# Side-chain preferences of a minibinder against superoxide dismutase

The site on the target, superoxide dismutase, posed a problem of mixed chemistry. Leucines and aromatic rings on its helices lay beside basic side chains, while the adjoining strands and loops interspersed nonpolar groups with polar and charged ones. A binder had to cover the hydrophobic surface while leaving the polar groups either solvated or paired.

Target sequence, which may represent a single domain: MKILCLDRPLPGATLEKYQPHLLDEVRHTWQAYKNGVVRDIYFRQDRPGVAIFLECASTDEALKALADLPLVKAGLLEFEAIPLGPFVNWELLFAPTNR

Starting minibinder, 81 residues: GNFFTEPDNLEEEAKAYYLLFKKVFKEQRKKLAEEFKANGDDPEEVEKFFRMFARGYDKVMGKDPEMEKLLEEFFEILYSK

This is the structural model for those sequences.
Amino acid sequence: MKILCLDRPLPGATLEKYQPHLLDEVRHTWQAYKNGVVRDIYFRQDRPGVAIFLECASTDEALKALADLPLVKAGLLEFEAIPLGPFVNWELLFAPTNR
Amino acid sequence: GNFFTEPDNLEEEAKAYYLLFKKVFKEQRKKLAEEFKANGDDPEEVEKFFRMFARGYDKVMGKDPEMEKLLEEFFEILYSK
Repeated sequence: MKILCLDRPLPGATLEKYQPHLLDEVRHTWQAYKNGVVRDIYFRQDRPGVAIFLECASTDEALKALADLPLVKAGLLEFEAIPLGPFVNWELLFAPTNR
Repeated sequence: GNFFTEPDNLEEEAKAYYLLFKKVFKEQRKKLAEEFKANGDDPEEVEKFFRMFARGYDKVMGKDPEMEKLLEEFFEILYSK
């Protein structure tokens, strides 16, 4: 299942507090990418932040995988998980009129 | 909202994060490359990973010859025997 994850900084987070975690964050993100869990990362153009596409069985599994990130462990960042289905999820719009 | 900056300054926040990453990378790039090598990671896949994440900053920062040099040094270690 494709899961879209959007970051959200937690209260009190600053760039100064991010600094000691930045390279560990790179390594943990690499491991998730190498393992096929992280598929793509995009920098948002509407607001500061990232959009991460994961391949997981559920939103709970996606959030659990991201919980290993140093910034999440440090209480500086959290994620919202949005489960995505195939484009044809609109099959109900094309259901026969007798329904 | 996003913590990084005030909501109306996406570009300034991206610049601040980039400069912080560059400072840390300048100090730690050799150690980081050696860690990837020690872990047995494929240098071609690591390079793809780094270039995938770096592409967004070119629009904000433009050409940065110092960062290009730092990346070259990182990759030279990564590809070394």

None of these binders was made or assayed, and all structures and binding effects are predictions. Each design carried one mutation and was compared with the template, meaning the best design up to that point.

## K59G

Replacing Lys59 in the binder's second helix with glycine made the design more likely to bind, by the model. The lysine had no steady target contact, and the glycine only grazed target Gln45. Elsewhere, binder Phe3 lost target Thr14, and binder Phe4 lost target Leu15 and Tyr18. Removing a long side chain may have let the helix approach the target loop more closely, although the contacts alone did not explain the gain. K59G was carried forward.

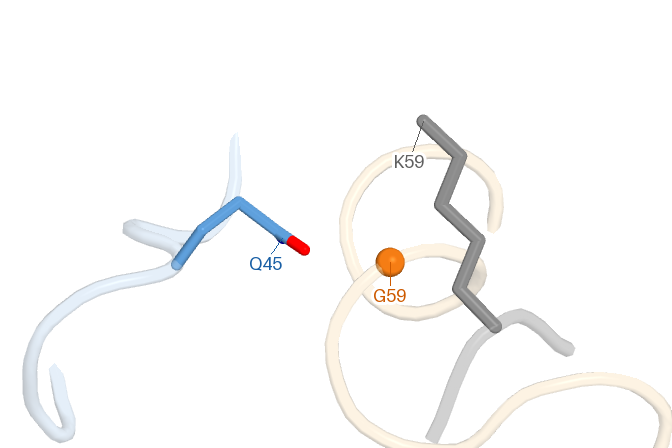
K59G near target Gln45, with the old side chain in gray, the new residue in orange and the target in blue. The close-ups each come from a single predicted structure, whose polar contacts are dashed; the text follows the consensus of the predictions, so the two can differ.

## E11K

E11K reversed a charge in the binder's first helix and left the predicted likelihood of binding about the same. Neither glutamate nor lysine held a steady contact with the target, which probably explained the indifference to charge. Binder Ala14 gained packing against target Pro48, without evident benefit. The template kept Glu11.

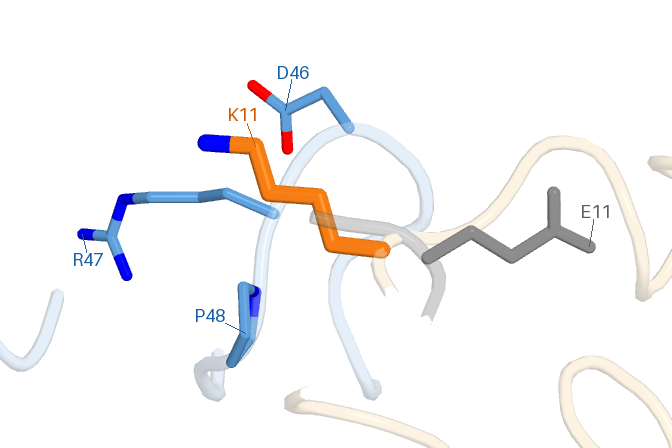
E11K with target Asp46, Arg47 and Pro48.

## Y17I

With isoleucine in place of Tyr17 in its first helix, the binder was about as likely to bind as the template, by the model. Tyrosine had rested against target Leu15, Tyr18 and Leu22, whereas the shorter isoleucine reached only Leu15. Binder Phe3 picked up target Leu15 and Tyr18, and binder Ala14 met target Pro48, so neighboring groups may have compensated for the missing ring. The mutation was not retained.

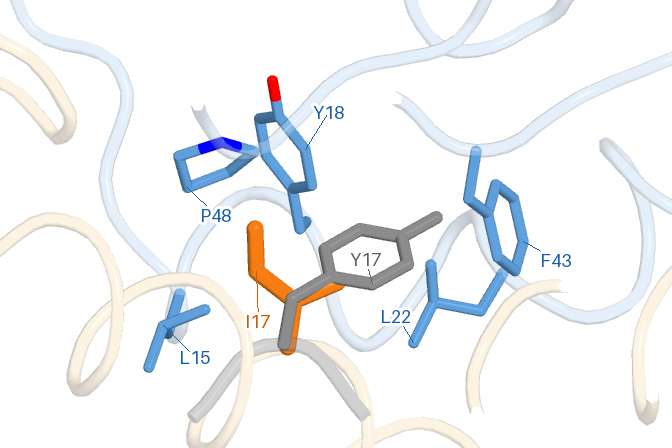
Y17I among target Leu15, Tyr18, Leu22, Phe43 and Pro48.

## Q28N

Shortening binder Gln28, in the first helix, to asparagine gave a design that the model judged more likely to bind. Both amides lay against target Leu23, and the differences appeared elsewhere. Binder Phe3 gained target Leu15, binder Tyr17 gained target Gly49, and binder Tyr18 gained target Phe43, while binder Leu32 lost target Arg27. The loss of one methylene may have allowed the helix to settle differently along the site. Q28N joined K59G in the template.

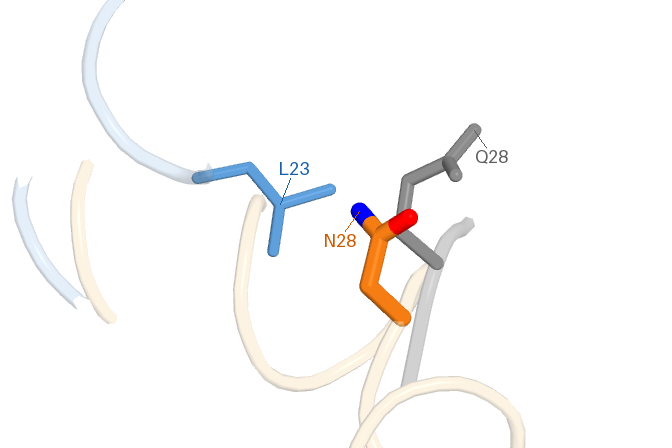
Q28N beside target Leu23.

## E13D

The E13D mutation, in the binder's first helix, made no appreciable difference to predicted binding. Aspartate preserved both the negative charge and the contact with target Pro48, which suggested that this contact did not need the longer reach of glutamate. The template was unchanged.

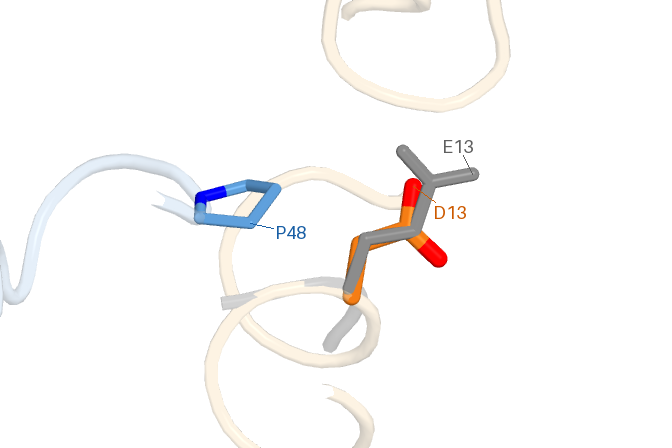
E13D beside target Pro48.

## V46W

Tryptophan in place of Val46, in the binder's second helix, made the design far less likely to bind, by the model. Valine had packed against target Trp30, and the indole touched both Trp30 and target Val26. However, binder Phe50 lost its own contact with Val26, binder Val24 lost target Leu23, and binder Tyr17 lost target Gly49.

New packing between binder Glu35 and target Arg27, and a hydrogen bond from the backbone of binder Gly56 to target Gln45, did not compensate. The bulky ring probably competed with Phe50 for space and disturbed the seating of both helices. Val46 was kept.

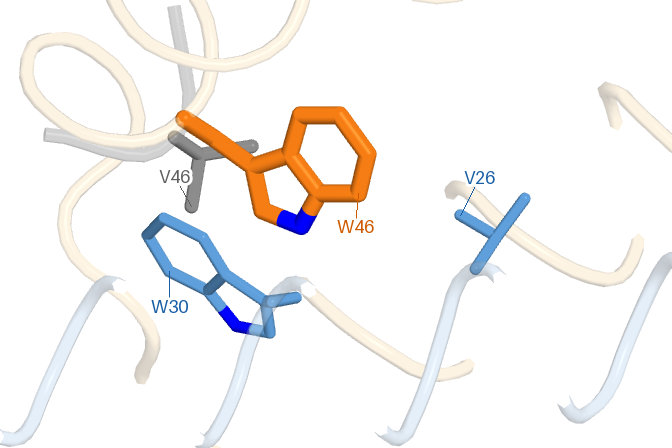
V46W with target Val26 and Trp30.

## G1T

Threonine replaced the binder's N-terminal glycine, and the computed likelihood of binding hardly moved. Glycine had brushed target Ala13 and Thr14, while threonine made no lasting contact. The tip of this loop appeared to contribute little, and the mutation was set aside.

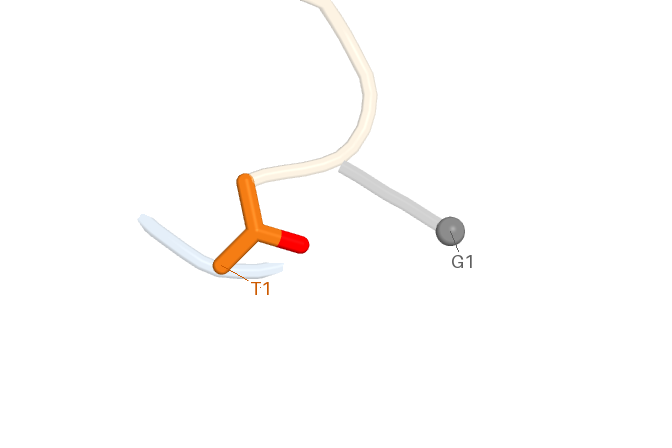
G1T, with the old binder superimposed on the new pose and no target residue near enough to draw.

## R55W

Exchanging Arg55 in the binder's second helix for tryptophan left the design neither more nor less likely to bind, by the model. Arginine had formed a salt bridge with target Asp40 and had both hydrogen-bonded to and packed against target Tyr42. Tryptophan kept none of these interactions. Their net value may have been small, since polar groups give up favorable interactions with water in order to pair. Arg55 remained in the template.

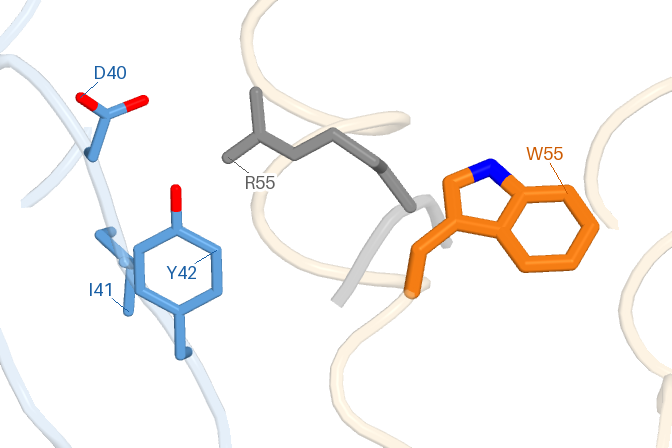
R55W near target Asp40, Ile41 and Tyr42.

## V60F

The model rated V60F, in the binder's second helix, about level with the template. Valine and phenylalanine each leaned on target Gln45. The larger ring found no additional partner beside this polar loop residue, so its extra hydrophobic surface apparently went unused. It was not carried forward.

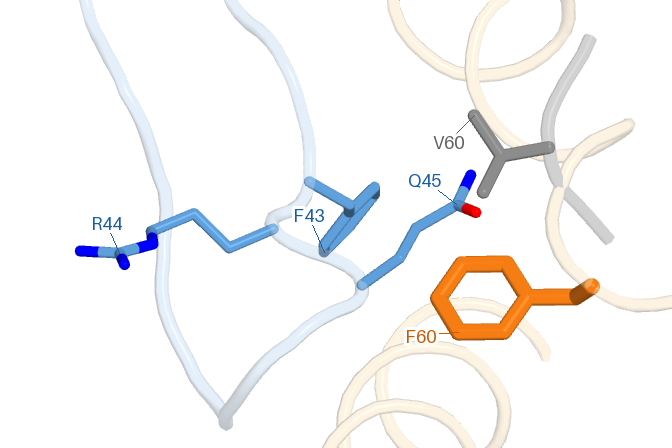
V60F near target Phe43, Arg44 and Gln45, with the old binder superimposed on the new pose.

## E11I

Isoleucine at binder position 11, in the first helix, left predicted binding essentially unchanged. Like the glutamate in this template, it made only glancing contact with target Gln45 and Asp46. Acidic, basic and nonpolar residues had now behaved alike here, as expected of a position at the edge of the interface. Glu11 again stayed.

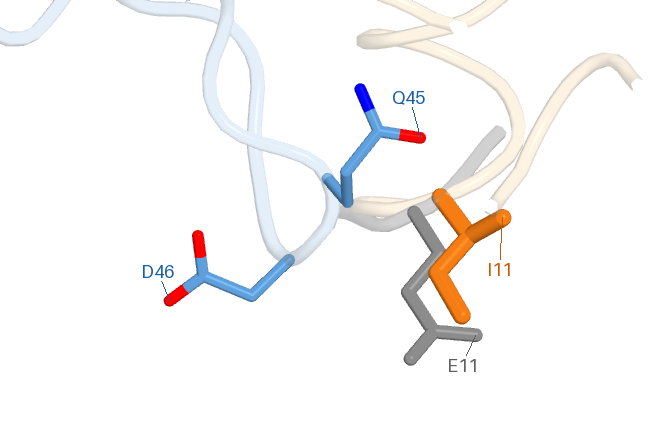
E11I near target Gln45 and Asp46.

## F4E

F4E put a carboxylate in place of a ring in the binder's N-terminal loop, and the design was about as likely to bind as before, by the model. Phenylalanine had packed against target Pro9, whereas glutamate only skimmed target Pro11 and Gly12. Tolerance of so different a side chain suggested that the ring was not an anchor. The template was left as it was.

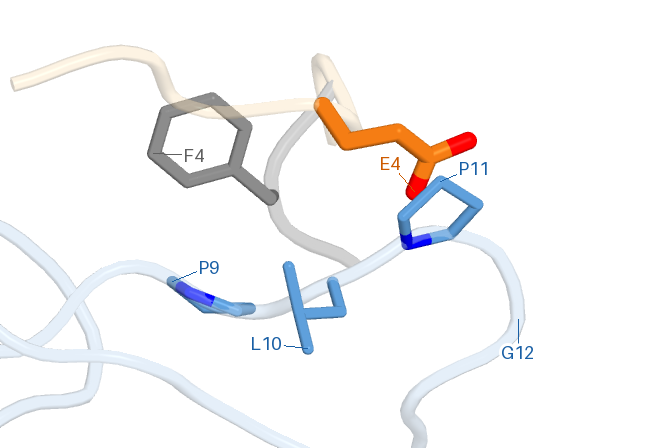
F4E near target Pro9, Leu10, Pro11 and Gly12, with the old binder superimposed on the new pose.

## Y18A

Cutting the binder's Tyr18, in the first helix, back to alanine made binding more likely, by the model. The tyrosine had lain against target Phe43, which the alanine scarcely reached, so added contact did not account for the improvement. The large ring may have crowded this part of the site, or alanine's strong helical propensity may have helped. Y18A entered the template alongside K59G and Q28N.

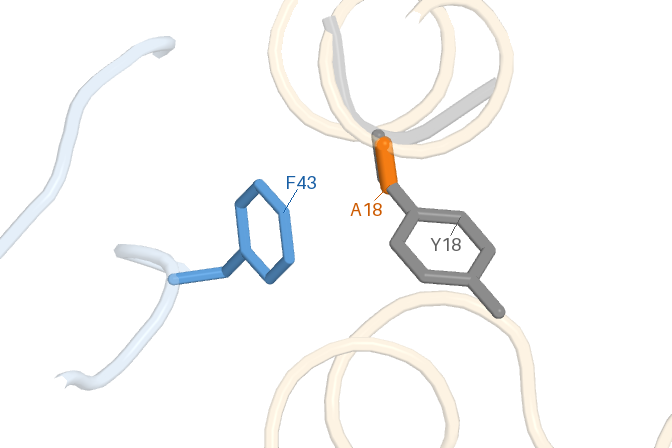
The binder's Y18A mutation beside target Phe43.

## Y17F

Removing the hydroxyl from binder Tyr17, in the first helix, produced a design that was less likely to bind, by the model. Tyrosine had contacted target Leu15, Tyr18, Phe43, Pro48 and Gly49. Phenylalanine kept Leu15, Tyr18 and Pro48 but lost Phe43 and Gly49.

The hydroxyl may have supplied the reach needed to fill this pocket, although no hydrogen bond was identified. Isoleucine had been tolerated in an earlier template, where Tyr17 did not yet pack against Phe43 or Gly49, so the value of tyrosine probably depended on how the helix was seated. Tyr17 was retained.

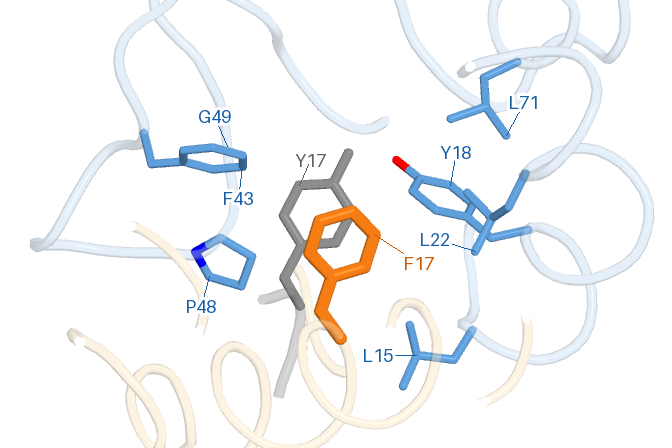
Y17F among target Leu15, Tyr18, Leu22, Phe43, Pro48, Gly49 and Leu71.

## F4Y

Adding a hydroxyl to Phe4 in the binder's N-terminal loop had little effect on the modelled likelihood of binding. Phenylalanine had touched target Pro9 and Pro48, while tyrosine had no stable partner. Binder Phe21 meanwhile gained target Val26. As with F4E, the packing at position 4 seemed dispensable, and the mutation was not adopted.

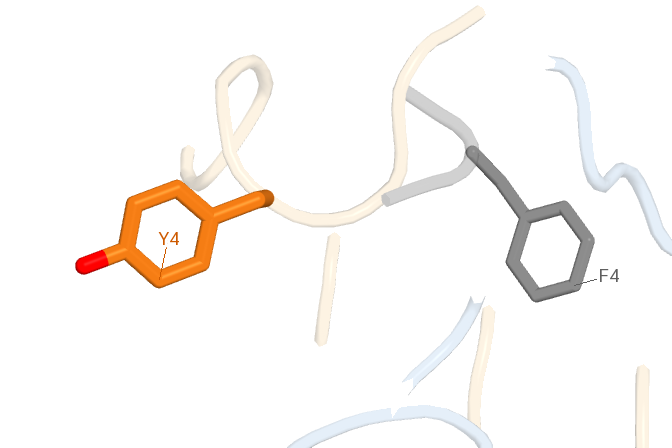
F4Y, with the old binder superimposed on the new pose and no target residue near enough to draw.

## E45L

By the model, leucine served about as well as Glu45 in the binder's second helix. Glutamate had packed against target Trp30, and leucine extended this to target Tyr33. A nonpolar side chain was chemically compatible with these rings, but the added contact may have been too peripheral to matter. The template kept the glutamate.

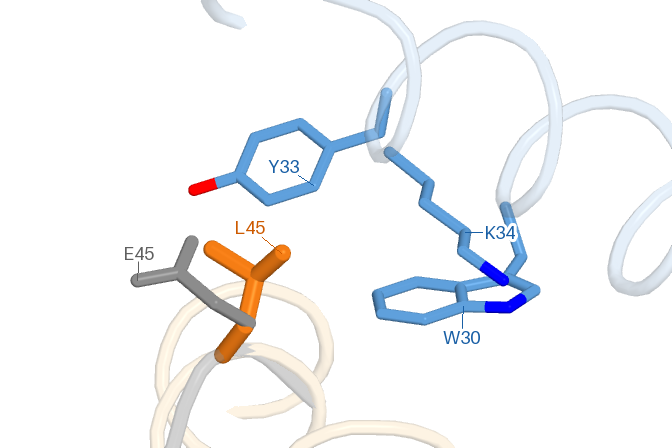
E45L with target Trp30, Tyr33 and Lys34.

## V46I

The V46I design, altered in the binder's second helix, was predicted to be about as likely to bind as the template. Isoleucine met target Trp30 just as valine had. Together with V46W, this suggested room for one more carbon but not for an indole. Valine stayed in place.

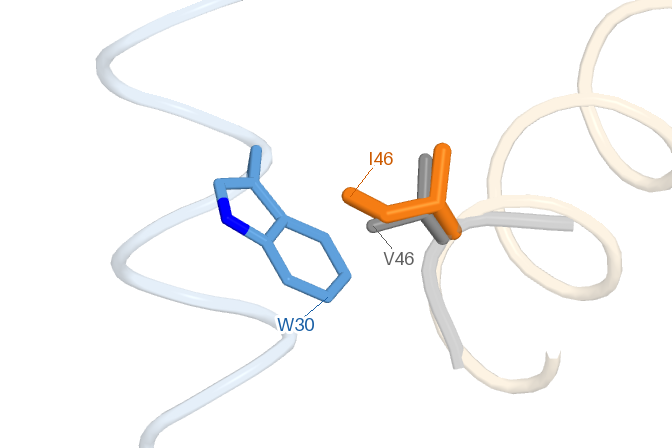
V46I beside target Trp30.

## D41W

Tryptophan replaced Asp41 in the loop between the binder's first two helices, with no clear change in predicted binding. Aspartate had packed against and hydrogen-bonded to target Trp30 and had formed a salt bridge with target Lys34. Tryptophan made packing contacts with both but lost the polar bonds. Binder Glu35 gained packing against target Arg27, and binder Glu45 lost Trp30. Nonpolar contact may have roughly offset the lost pairing. The mutation was not kept.

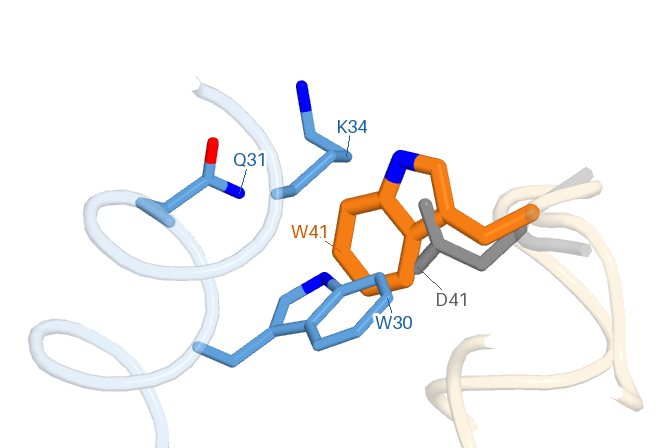
D41W with target Trp30, Gln31 and Lys34.

## F3I

Changing Phe3 to isoleucine in the binder's N-terminal loop left the model's assessment much the same. The ring had contacted target Pro9 and Pro48, and isoleucine kept Pro48 while trading Pro9 for target Leu15. The loop seemed able to rest on alternative nonpolar patches. Phe3 remained.

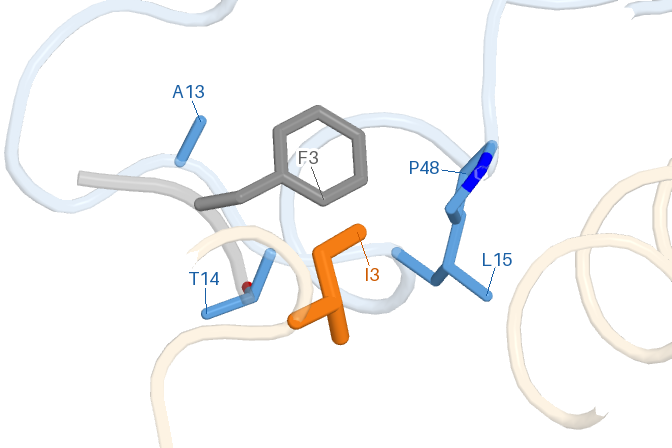
F3I near target Ala13, Thr14, Leu15 and Pro48, with the old binder superimposed on the new pose.

## V24T

With threonine for Val24 in the first helix, the binder was no more and no less likely to bind, by the model. Both side chains packed against target Leu22 and Leu23. Threonine's similar branched shape probably preserved the fit despite its hydroxyl. The template was unchanged.

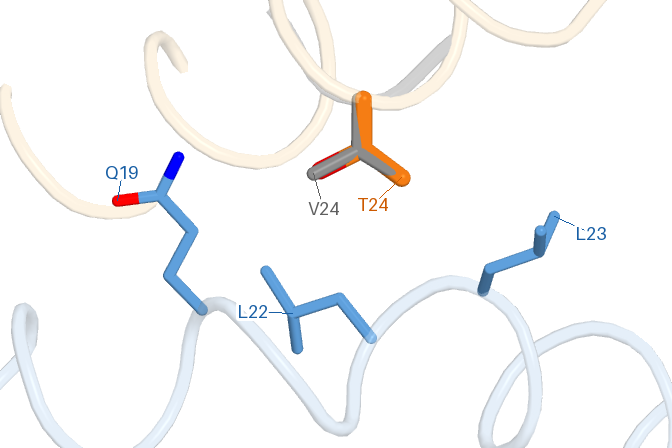
V24T with target Gln19, Leu22 and Leu23.

## Y18A, Q28N and K59G together

The best design overall carried Y18A, Q28N and K59G and was far more likely to bind than the starting minibinder, by the model. Its interface was predicted with confidence and included a hydrogen bond from the backbone of binder Gly59 to target Gln45.

Final sequence: GNFFTEPDNLEEEAKAYALLFKKVFKENRKKLAEEFKANGDDPEEVEKFFRMFARGYDGVMGKDPEMEKLLEEFFEILYSK

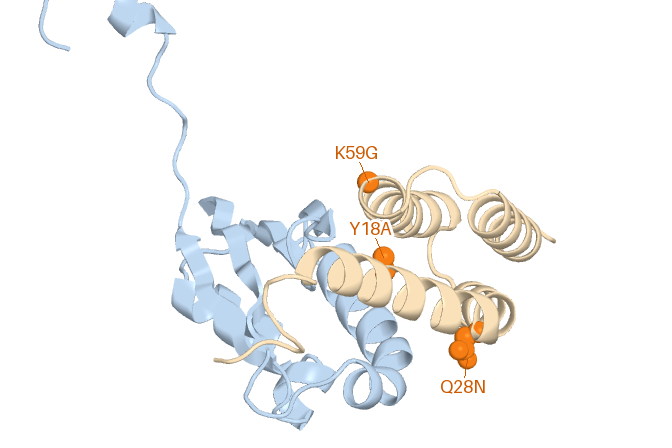
The final complex, with the target in pale blue, the binder in pale orange and the side chains that differ from the start as orange spheres.

The predictions favored a broad nonpolar face built from two helices. On the first, binder Tyr17 spanned target Leu15, Tyr18, Phe43, Pro48 and Gly49, and was preferred to phenylalanine. Binder Leu20, Phe21, Val24 and Leu32 covered the patch around target Leu22 and Leu23. Binder Phe36, Val46 and Phe49 gathered around target Trp30, with valine or isoleucine suiting position 46. Binder Phe50 met target Val26, and binder Met52 and Phe53 met target Ile41. Most of these positions were never varied, so their roles were inferred from contacts alone.

Salt bridges joined binder Glu35, Asp41 and Arg55 to target Arg27, Lys34 and Asp40, respectively, although the latter two bridges could each be lost without predicted cost. The binder's N-terminal loop and position 11 were similarly permissive.

Every predicted gain came from a smaller residue: alanine at binder position 18, asparagine at 28 and glycine at 59. No enlargement helped. The predictions thus favored keeping these positions compact and the hydrophobic face intact, while avoiding an indole at position 46 and the loss of the Tyr17 hydroxyl from the final interface.